An arginine on a helix of the target, an archaeal Toprim domain-containing protein, sits among two acidic side chains and a tyrosine from the binder's light chain. The binder is an antibody Fv, and its heavy chain meets the target's N-terminal loop and the helix that follows.

Target sequence: MGHSNRSFPSNDRELLEAIDGWIEDVNMLDEGTVILVEGMKDTTALRTLGVVHPIVEVNKGRNMFDLVSDLRSEGCVNLVILTDWDRTGGIIASRIRKACSRLGVDYDLDRRRELSFLVGKWISCVESLPVFISHLDR

Starting design: VH: EVKLLESGPGLVQPSQTLSLTCTVSGFSLTKYSVSWVRQPPGKGLEWIAAITHRGYTYYNSALKSRLSINRDTSKSQVFLKMNSLQTEDTAIYFCTRLPSDPEKAYWGPGTMVTVSS VL: DIQMTQSPPSLSASLGDKVTITCQASQDIDEELAWYQQKPGKAPRQLIRYADDLLLGTPSRFSGSGSGRDFSFSISNVASEDIASYYCLQSDNLYTFGAGTKLEIK

The two are predicted to dock like this:
């Protein structure tokens, strides 16, 4: 059951395996996990990749505390924040994180950081991930 | 209960290879990343290497040509190897989970490594 | 690589003072910054994650702020148990500690 040691992915095949591992890790998160993204294209991308947890999208103009409060009342115990890893996405992630902290809702920014470590050199959002993967999977 | 414990040789000679072990309990290495951080006497903290829950490795760029991080998940152990030791590698070596949990950080107590001829 | 410039390198305060420590990142790191306390002979203890989010058990007299490149850490009402070295840690691209600030009480 032990894993062999692996270096950072150094070719397309290893990167594809790492991304597949990331998807598996997301799906293995406990029941009560909800994923938050910026828009419908992100949701479509994650579903295309086989992500199974509920996904919600940031509504323009909505109070972030109201969004998180509603999620909590609907059974969310862990909010995975997967906004874009660019300036705007970071601002949204910060607002949601602060709302979670205020309302006592656990949040997860680690999945976002892990994905950014793997692919941030080439893409800045989840929306782009299926196309990026298709170029690796030749 | 989460614990990390470092073990190592204590005293080594220049040009030799350092081998350190971090033994963890209370969590699975398949779920959490473990890092090594060192601190020379009287100086600051320096992150040097990490191994992820999936076994991917990351290294401080200044040191990476001399470093190897490894693990045995069935034994709950993480290993650090550093080649071509020099006196400036004298430090306390810690293993830790980075990034931290919301409730608290988990660090080992550290093990002193002295590189002296 | 991301460099972290922490200042001041040392600081002397009276009990009850407010002290402030700063870290500057060489590039925008959003809020991927933590603050650590280390007492002599001990492992570091994390106080703050994501620039301003206090870990459980961190006294409320500790605070953090900032985003992007410029970050501050403050201790209000400094107590004798606050004698320690303090470090920032960026986690946006791998990990980099600031050089540290040694706090002494007069």
């Amino acid at each position: 059951m032990g894993h062999s040691n692996r270096s950072f992915p150094s070719n397309d095949r290893e990167l594809l395996e790492a991304i597949d591992g990331w998807i598996e890790d997301v799906n293995m998160l406990d029941e009560g996990t909800v994923i938050l993204v910026e828009g419908m294209k992100d949701t479509t991308a994650l579903r295309t990749l086989g992500v199974v947890h509920p996904i919600v999208e940031v509504n323009k103009g909505r109070n972030m505390f109201d969004l998180v409060s509603d999620l909590r009342s609907e059974g969310c115990v862990n909010l995975v924040i997967l906004t874009d890893w660019d300036r705007t996405g970071g601002i949204i992630a910060s607002r949601i994180r602060k709302a979670c902290s205020r309302l006592g809702v656990d949040y997860d920014l680690d999945r976002r950081r892990e994905l950014s470590f793997l692919v941030g050199k080439w893409i800045s959002c989840v929306e782009s991930l299926p196309v990026f993967i298709s170029h690796l999977d030749r | 209960e989460v614990k990390l414990l470092e073990s190592g040789p204590g005293l080594v000679q220049p040009s030799q290879t350092l081998s350190l072990t971090c033994t963890v309990s209370g969590f699975s290495l398949t779920k959490y990343s473990v890092s090594w951080v060192r601190q020379p006497p009287g100086k600051g903290l320096e992150w040097i290497a990490a191994i992820t829950h999936r076994g991917y490795t990351y290294y401080n760029s200044a040191l990476k040509s001399r470093l190897s991080i490894n693990r045995d998940t069935s034994k709950s152990q993480v290993f650090l190897k550093m080649n071509s030791l020099q006196t400036e590698d004298t430090a306390i070596y810690f293993c830790t989970r980075l990034p931290s949990d919301p409730e608290k950080a988990y660090w080992g107590p550290g093990t002193m490594v002295t590189v002296s001829s | 690589d991301i460099q972290m410039t922490q200042s001041p390198p040392s600081l002397s305060a009276s009990l009850g003072d407010k002290v402030t420590i700063t870290c500057q990142a060489s590039q925008d790191i959003d809020e991927e910054l933590a603050w650590y306390q280390q007492k002599p002979g001990k492992a570091p203890r994390q106080l703050i994650r994501y620039a301003d989010d206090l870990l459980l058990g961190t006294p409320s007299r500790f605070s953090g702020s900032g985003s992007g490149r410029d970050f501050s850490f403050s201790i209000s009402n400094v107590a004798s148990e606050d004698i320690a070295s303090y470090y920032c840690l960026q986690s946006d691209n791998l990990y980099t500690f600031g050089a540290g600030t040694k706090l002494e009480i007069k």

Numbering is sequential along each chain and follows no antibody scheme. All structures and binding outcomes here are computed predictions, and none comes from an assay.

## Round 1: light-chain 49

The first mutation is R to V at light-chain position 49, a framework arginine that hydrogen-bonds to and rests against target Y107. Given this valine, the binder is predicted to bind far worse. The variant has no reliable modelled pose; a short, nonpolar valine probably cannot replace the arginine's reach.

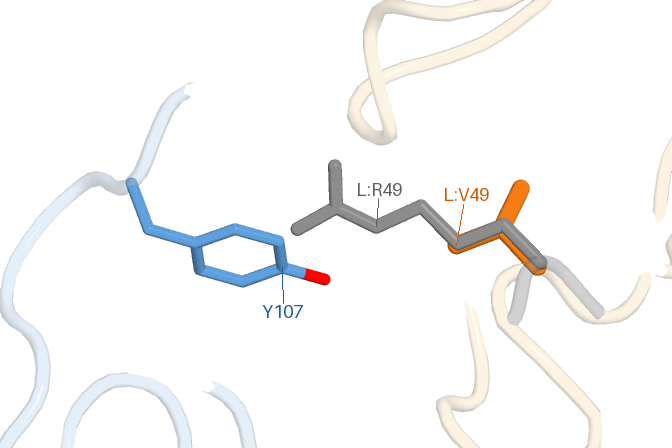
Light-chain R to V at position 49, overlaid on the earlier pose near target Y107, with the old side chain gray, the new one orange and the target's residues blue. Only one of the repeated predictions is pictured each time, with dashes for its possible hydrogen bonds; a bond that most other predictions lack is treated as absent in the text.

## Round 2: heavy-chain 99

Next is P to V at heavy-chain position 99, in CDR-H3, where proline leans on target R113. The variant's predicted binding outperforms the starting design, and it is carried forward. Valine makes no lasting target contact, while heavy-chain T57 gains one with target N5. The benefit may be indirect, from freeing a backbone that proline constrains.

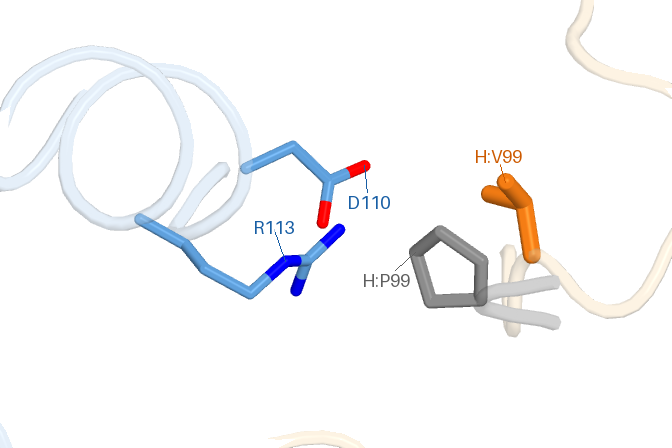
Heavy-chain P to V at position 99, with target D110 and R113.

## Round 3: light-chain 50

Y to F at light-chain position 50 alters a CDR-L2 ring lying against target R97, Y107 and L109. The variant behaves in the model as a severely compromised binder. It cannot be placed with confidence. Only a hydroxyl is removed, which suggests that this group matters, though the packing contacts do not explain why.

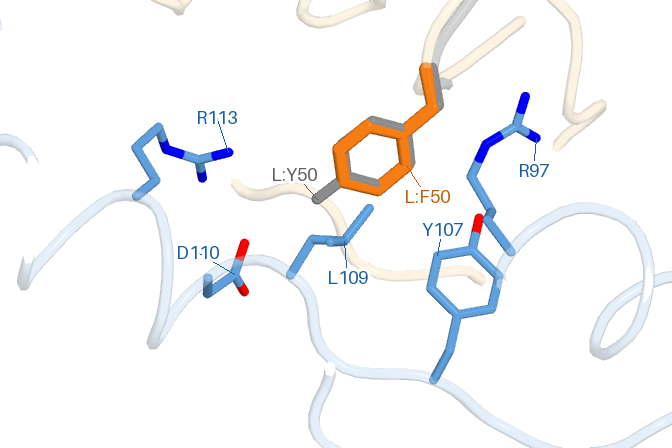
Light-chain Y to F at position 50, with target R97, Y107, L109 and R113.

## Round 4: heavy-chain 102, light-chain 31

P to K at heavy-chain position 102 comes with E to G at light-chain position 31. The proline has no stable contact; the glutamate hydrogen-bonds to target S94 and forms salt bridges with R97 and K98. With both mutations, the binder is predicted to bind worse.

Lysine hydrogen-bonds to target N78 and the Y107 backbone, but glycine holds nothing. The lost salt bridges may outweigh the gains, although neither mutation is tested alone.

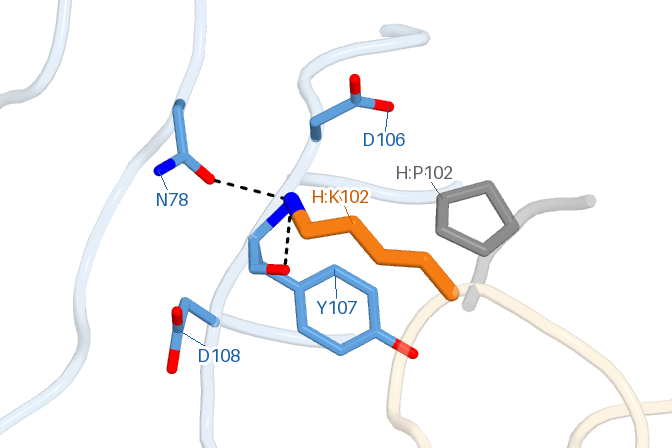
Heavy-chain P to K at position 102, with target N78, D106 and Y107.

## Round 5: light-chain 53

D to L at light-chain position 53 replaces a hydrogen-bond partner of target S101 and Y107. The variant's computed binding falls far below the best design so far. No dependable pose emerges. Leucine cannot form those bonds, and its greasy bulk probably suits this polar spot poorly.

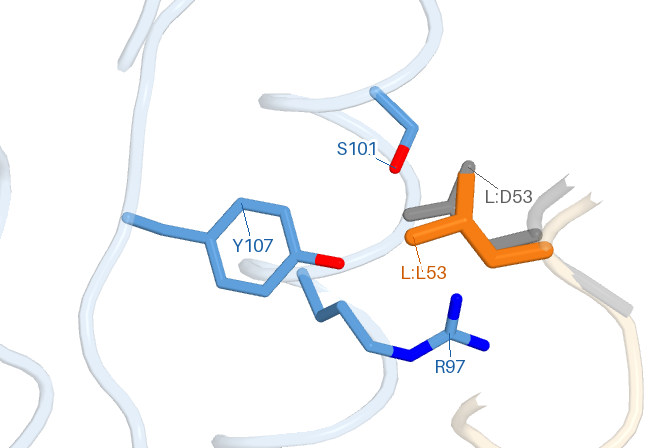
Light-chain D to L at position 53, with target R97, S101 and Y107.

## Round 6: heavy-chain 101

D to S at heavy-chain position 101 changes an aspartate lying near another negative charge, target D110. The variant behaves as an improved binder in the prediction and becomes the best design so far. Serine sits against D110, hydrogen-bonding through both side chain and backbone. The likely gain is that repulsion gives way to attraction.

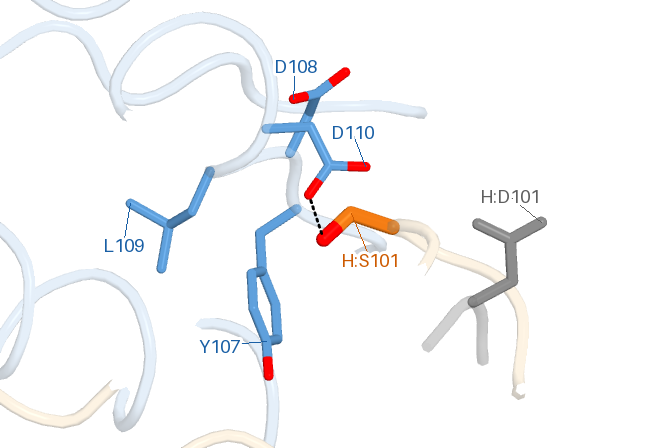
Heavy-chain D to S at position 101, with target Y107 through D110.

## Round 7: heavy-chain 57 and 102

The heavy chain takes T to S at position 57 and P to R at position 102. The threonine touches target N5 and hydrogen-bonds to the R6 backbone; the proline touches target D106. This variant's predicted binding outperforms the best design so far, so both mutations stay.

Serine pairs backbone to backbone with target F8, arginine meets target N78, and heavy-chain S101 gains a bond to the target L109 backbone. Bonds to target N5 and R6 disappear. The target's loop may settle more favorably, but the credit cannot be divided.

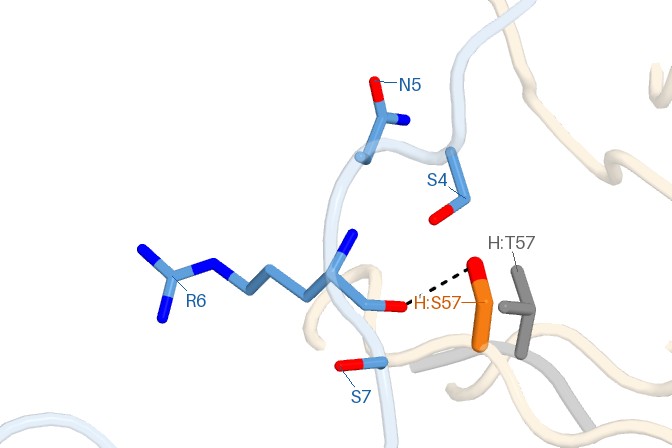
Heavy-chain T to S at position 57, with target S4 through S7.

## Round 8: heavy-chain 57

S to N at heavy-chain position 57 changes the residue whose backbone bonds to target F8. Given asparagine, the binder is expected to bind no differently, and serine stays. Asparagine only grazes F8, and heavy-chain R102 leaves target N78, suggesting that neither contact is essential.

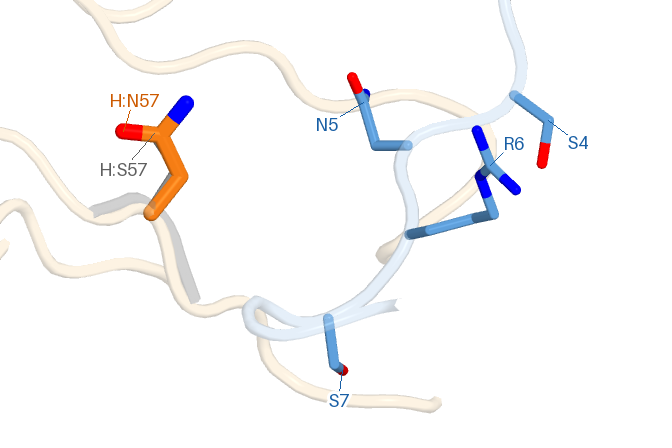
Heavy-chain S to N at position 57, with target S4 through S7.

## Round 9: heavy-chain 100, light-chain 53

S to T at heavy-chain position 100 joins D to S at light-chain position 53. The old residues hydrogen-bond to target D110 and Y107, respectively. The variant's modelled binding parallels the best design so far, and the pair is not adopted. Threonine hardly reaches D110, while the new serine bonds to target R97 and heavy-chain CDR-H2 gains contacts. Losses and gains may cancel.

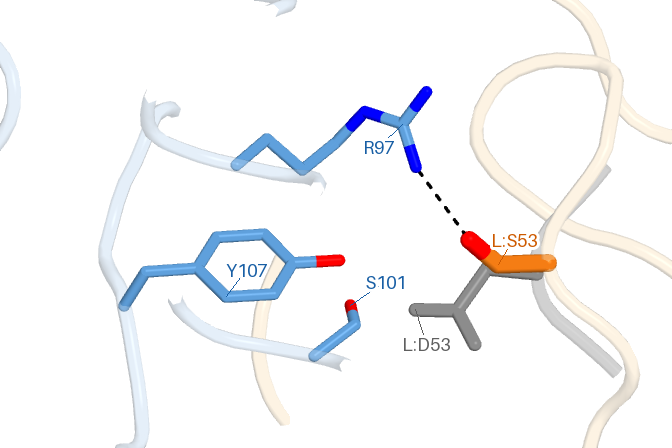
Light-chain D to S at position 53, with target R97, S101 and Y107.

## Round 10: light-chain 30 and 53

The light chain takes D to Q at position 30 and D to S at position 53. The first aspartate forms a salt bridge with target R112, and the second hydrogen-bonds to target Y107. The variant is predicted to behave as an improved binder, and both mutations are kept.

Glutamine hydrogen-bonds to R112 and rests on target G90, while serine merely brushes target R97. Heavy-chain R102 now bonds to the target Y107 backbone. Glutamine's longer reach is a plausible reason, though it is not tested alone.

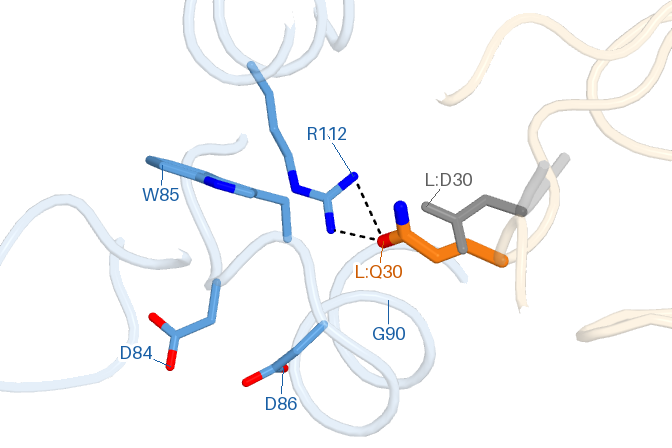
Light-chain D to Q at position 30, with target D84, D86, G90 and R112.

## Round 11: heavy-chain 58, light-chain 50

Y to F at heavy-chain position 58 accompanies Y to D at light-chain position 50. The first ring touches target F8 and F117, the second target R97, Y107 and L109. With this pair, the binder is predicted to bind far worse. Phenylalanine keeps F117; aspartate touches R97 and hydrogen-bonds to Y107 but loses L109. Removing the light-chain ring is the more drastic change and may be the cause.

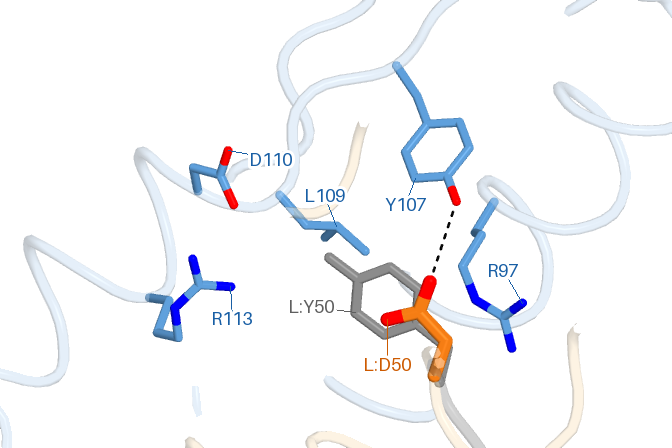
Light-chain Y to D at position 50, with target R97, Y107 and L109.

## Round 12: heavy-chain 101, light-chain 50

S to R at heavy-chain position 101 is paired with Y to F at light-chain position 50. The serine touches target Y107 and hydrogen-bonds to L109 and D110; the tyrosine lies against target R97, Y107 and L109. The variant's expected binding greatly underperforms the best design so far.

Arginine rests on target D108 and D110 without serine's hydrogen bonds, while phenylalanine keeps the ring contacts. Both the lost bonds and the missing tyrosine hydroxyl could contribute.

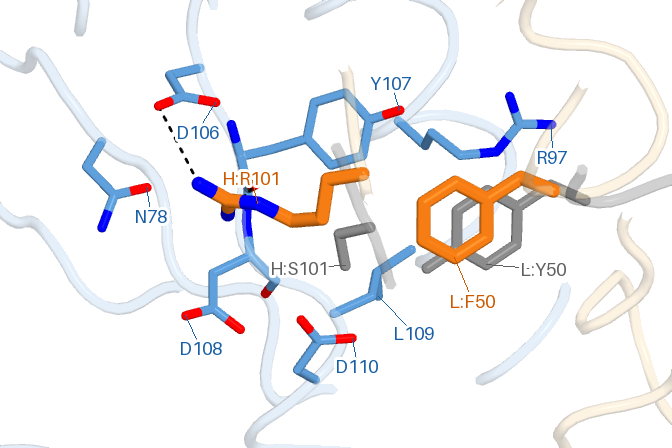
Heavy-chain S to R at position 101 and light-chain Y to F at position 50, with target R97 and D106 through D110.

## Round 13: light-chain 95

Y to F at light-chain position 95 alters a CDR-L3 ring resting on target F117. The variant behaves computationally as a compromised binder. Phenylalanine keeps no persistent contact, so the hydroxyl perhaps helps position the ring.

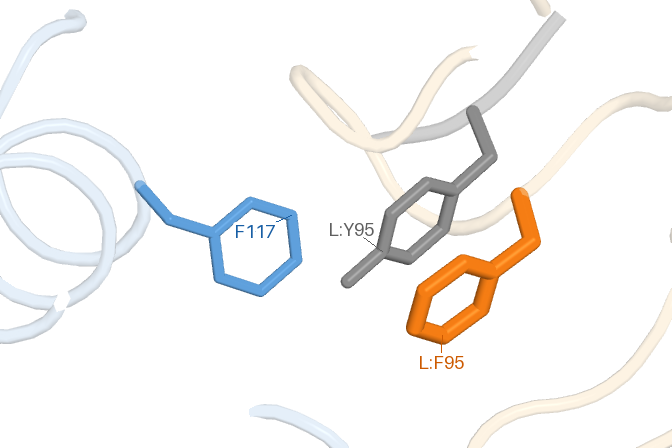
Light-chain Y to F at position 95, with target F117.

## Round 14: light-chain 31 and 95

The light chain takes E to Y at position 31 and Y to L at position 95. The glutamate engages target S94, R97 and K98, and the old tyrosine meets target F117. Given both, the binder is expected to bind far worse. The model finds no trustworthy pose. Lost charge pairing, lost aromatic packing or both may be responsible.

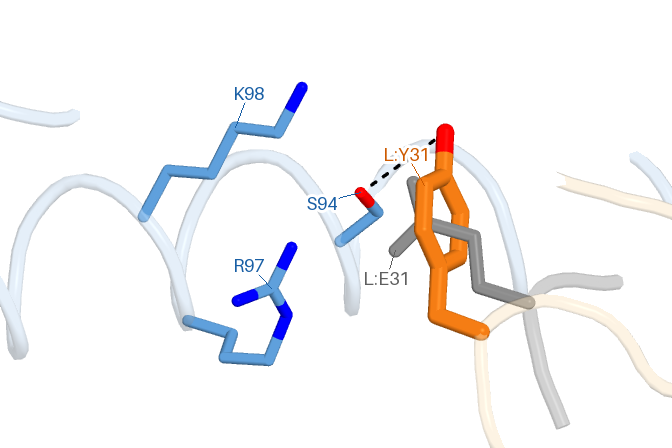
Light-chain E to Y at position 31, with target S94, R97 and K98.

## Round 15: light-chain 91

S to Y at light-chain position 91 enlarges a residue that only skims target R113 and F117. The variant's predicted binding parallels the best design so far, and serine remains. Tyrosine lies against R113, but heavy-chain Y58 loses target F8, so the new packing may simply be a trade.

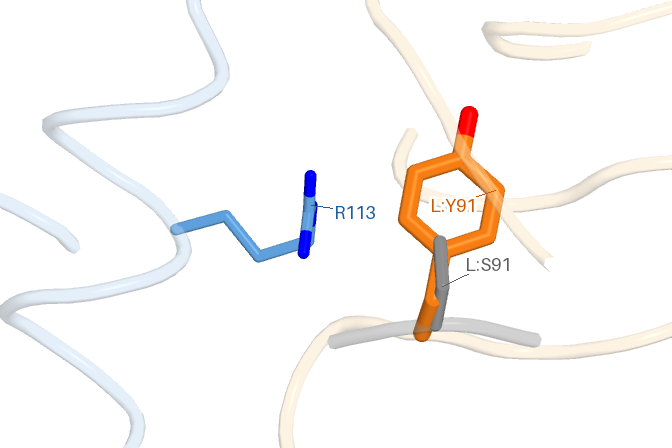
Light-chain S to Y at position 91, with target R113.

## Round 16: light-chain 52

D to E at light-chain position 52 lengthens an acid that forms salt bridges with target R97 and K98. The variant is modelled as equivalent to the best design so far and is not kept. Glutamate pairs only with R97, suggesting that the charge matters more than its exact reach.

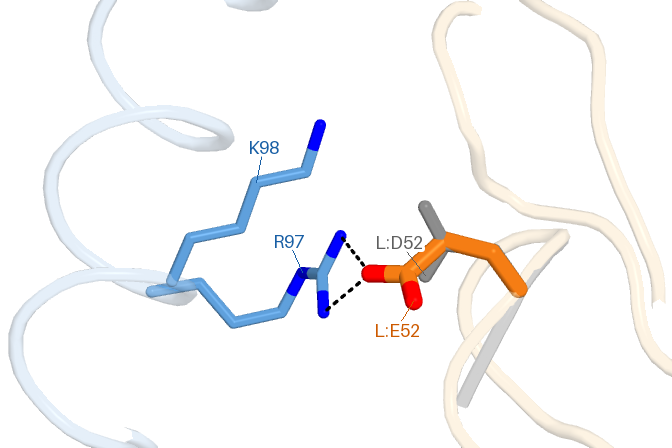
Light-chain D to E at position 52, with target R97 and K98.

## Round 17: heavy-chain 58

Y to F at heavy-chain position 58 now appears alone, on the ring touching target F8 and F117. Given phenylalanine, the binder is predicted to bind no differently, and tyrosine stays. The new ring meets target F117 and L118, so the hydroxyl seems dispensable. This points to the aspartate at light-chain position 50 as the main cost in round 11.

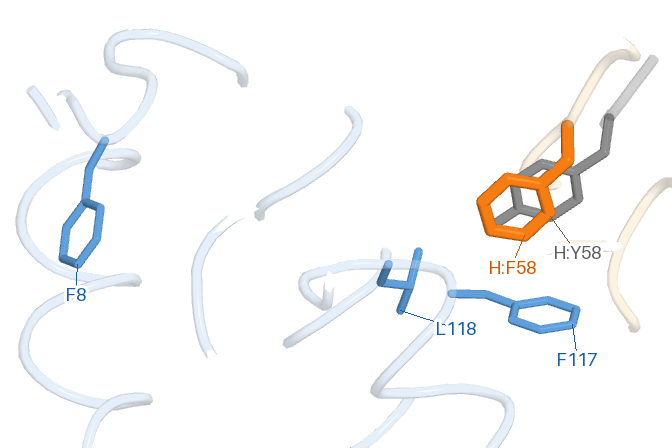
Heavy-chain Y to F at position 58, with target F8, F117 and L118.

## What this target wants

The best design overall comes from round 10 and is predicted to bind far better than the start, with a confidently modelled interface. Its heavy chain carries T to S at position 57, P to V at 99, D to S at 101 and P to R at 102. Its light chain carries D to Q at position 30 and D to S at 53.

Final design: VH: EVKLLESGPGLVQPSQTLSLTCTVSGFSLTKYSVSWVRQPPGKGLEWIAAITHRGYSYYNSALKSRLSINRDTSKSQVFLKMNSLQTEDTAIYFCTRLVSSREKAYWGPGTMVTVSS VL: DIQMTQSPPSLSASLGDKVTITCQASQDIQEELAWYQQKPGKAPRQLIRYADSLLLGTPSRFSGSGSGRDFSFSISNVASEDIASYYCLQSDNLYTFGAGTKLEIK

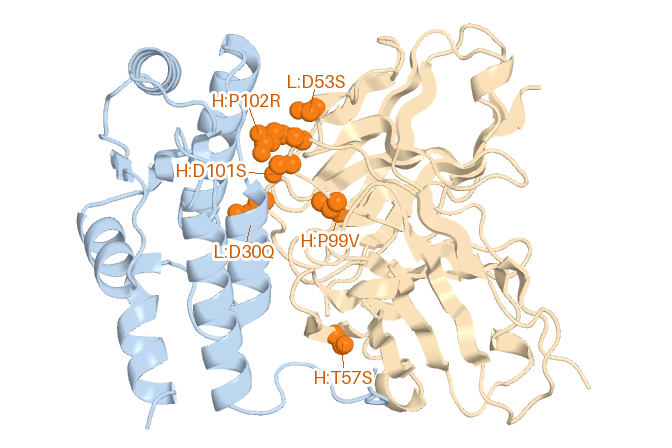
The whole final complex, with the target pale blue, the binder pale orange and side chains that differ from the start as orange spheres.

The predictions favor matching charge locally. Target R97 and K98 suit acids at light-chain 31 and 52, and target D110 suits a small, neutral hydrogen-bonding serine at heavy-chain 101. Heavy-chain H53 and R54 engage the target's acidic E24 and D25 patch, though neither is varied.

They also favor aromatic rings: tyrosine at light-chain 50 against target R97, Y107 and L109, tyrosine at light-chain 95 against target F117, and either tyrosine or phenylalanine at heavy-chain 58. Valine is preferred to proline at heavy-chain 99. Heavy-chain S57 with R102, and light-chain Q30 with S53, are favored as pairs.

The predictions argue against valine in place of light-chain R49, leucine at the polar light-chain position 53, and an acid at heavy-chain 101. They also disfavor removing the hydroxyl from light-chain Y50 or Y95, however conservative that mutation looks.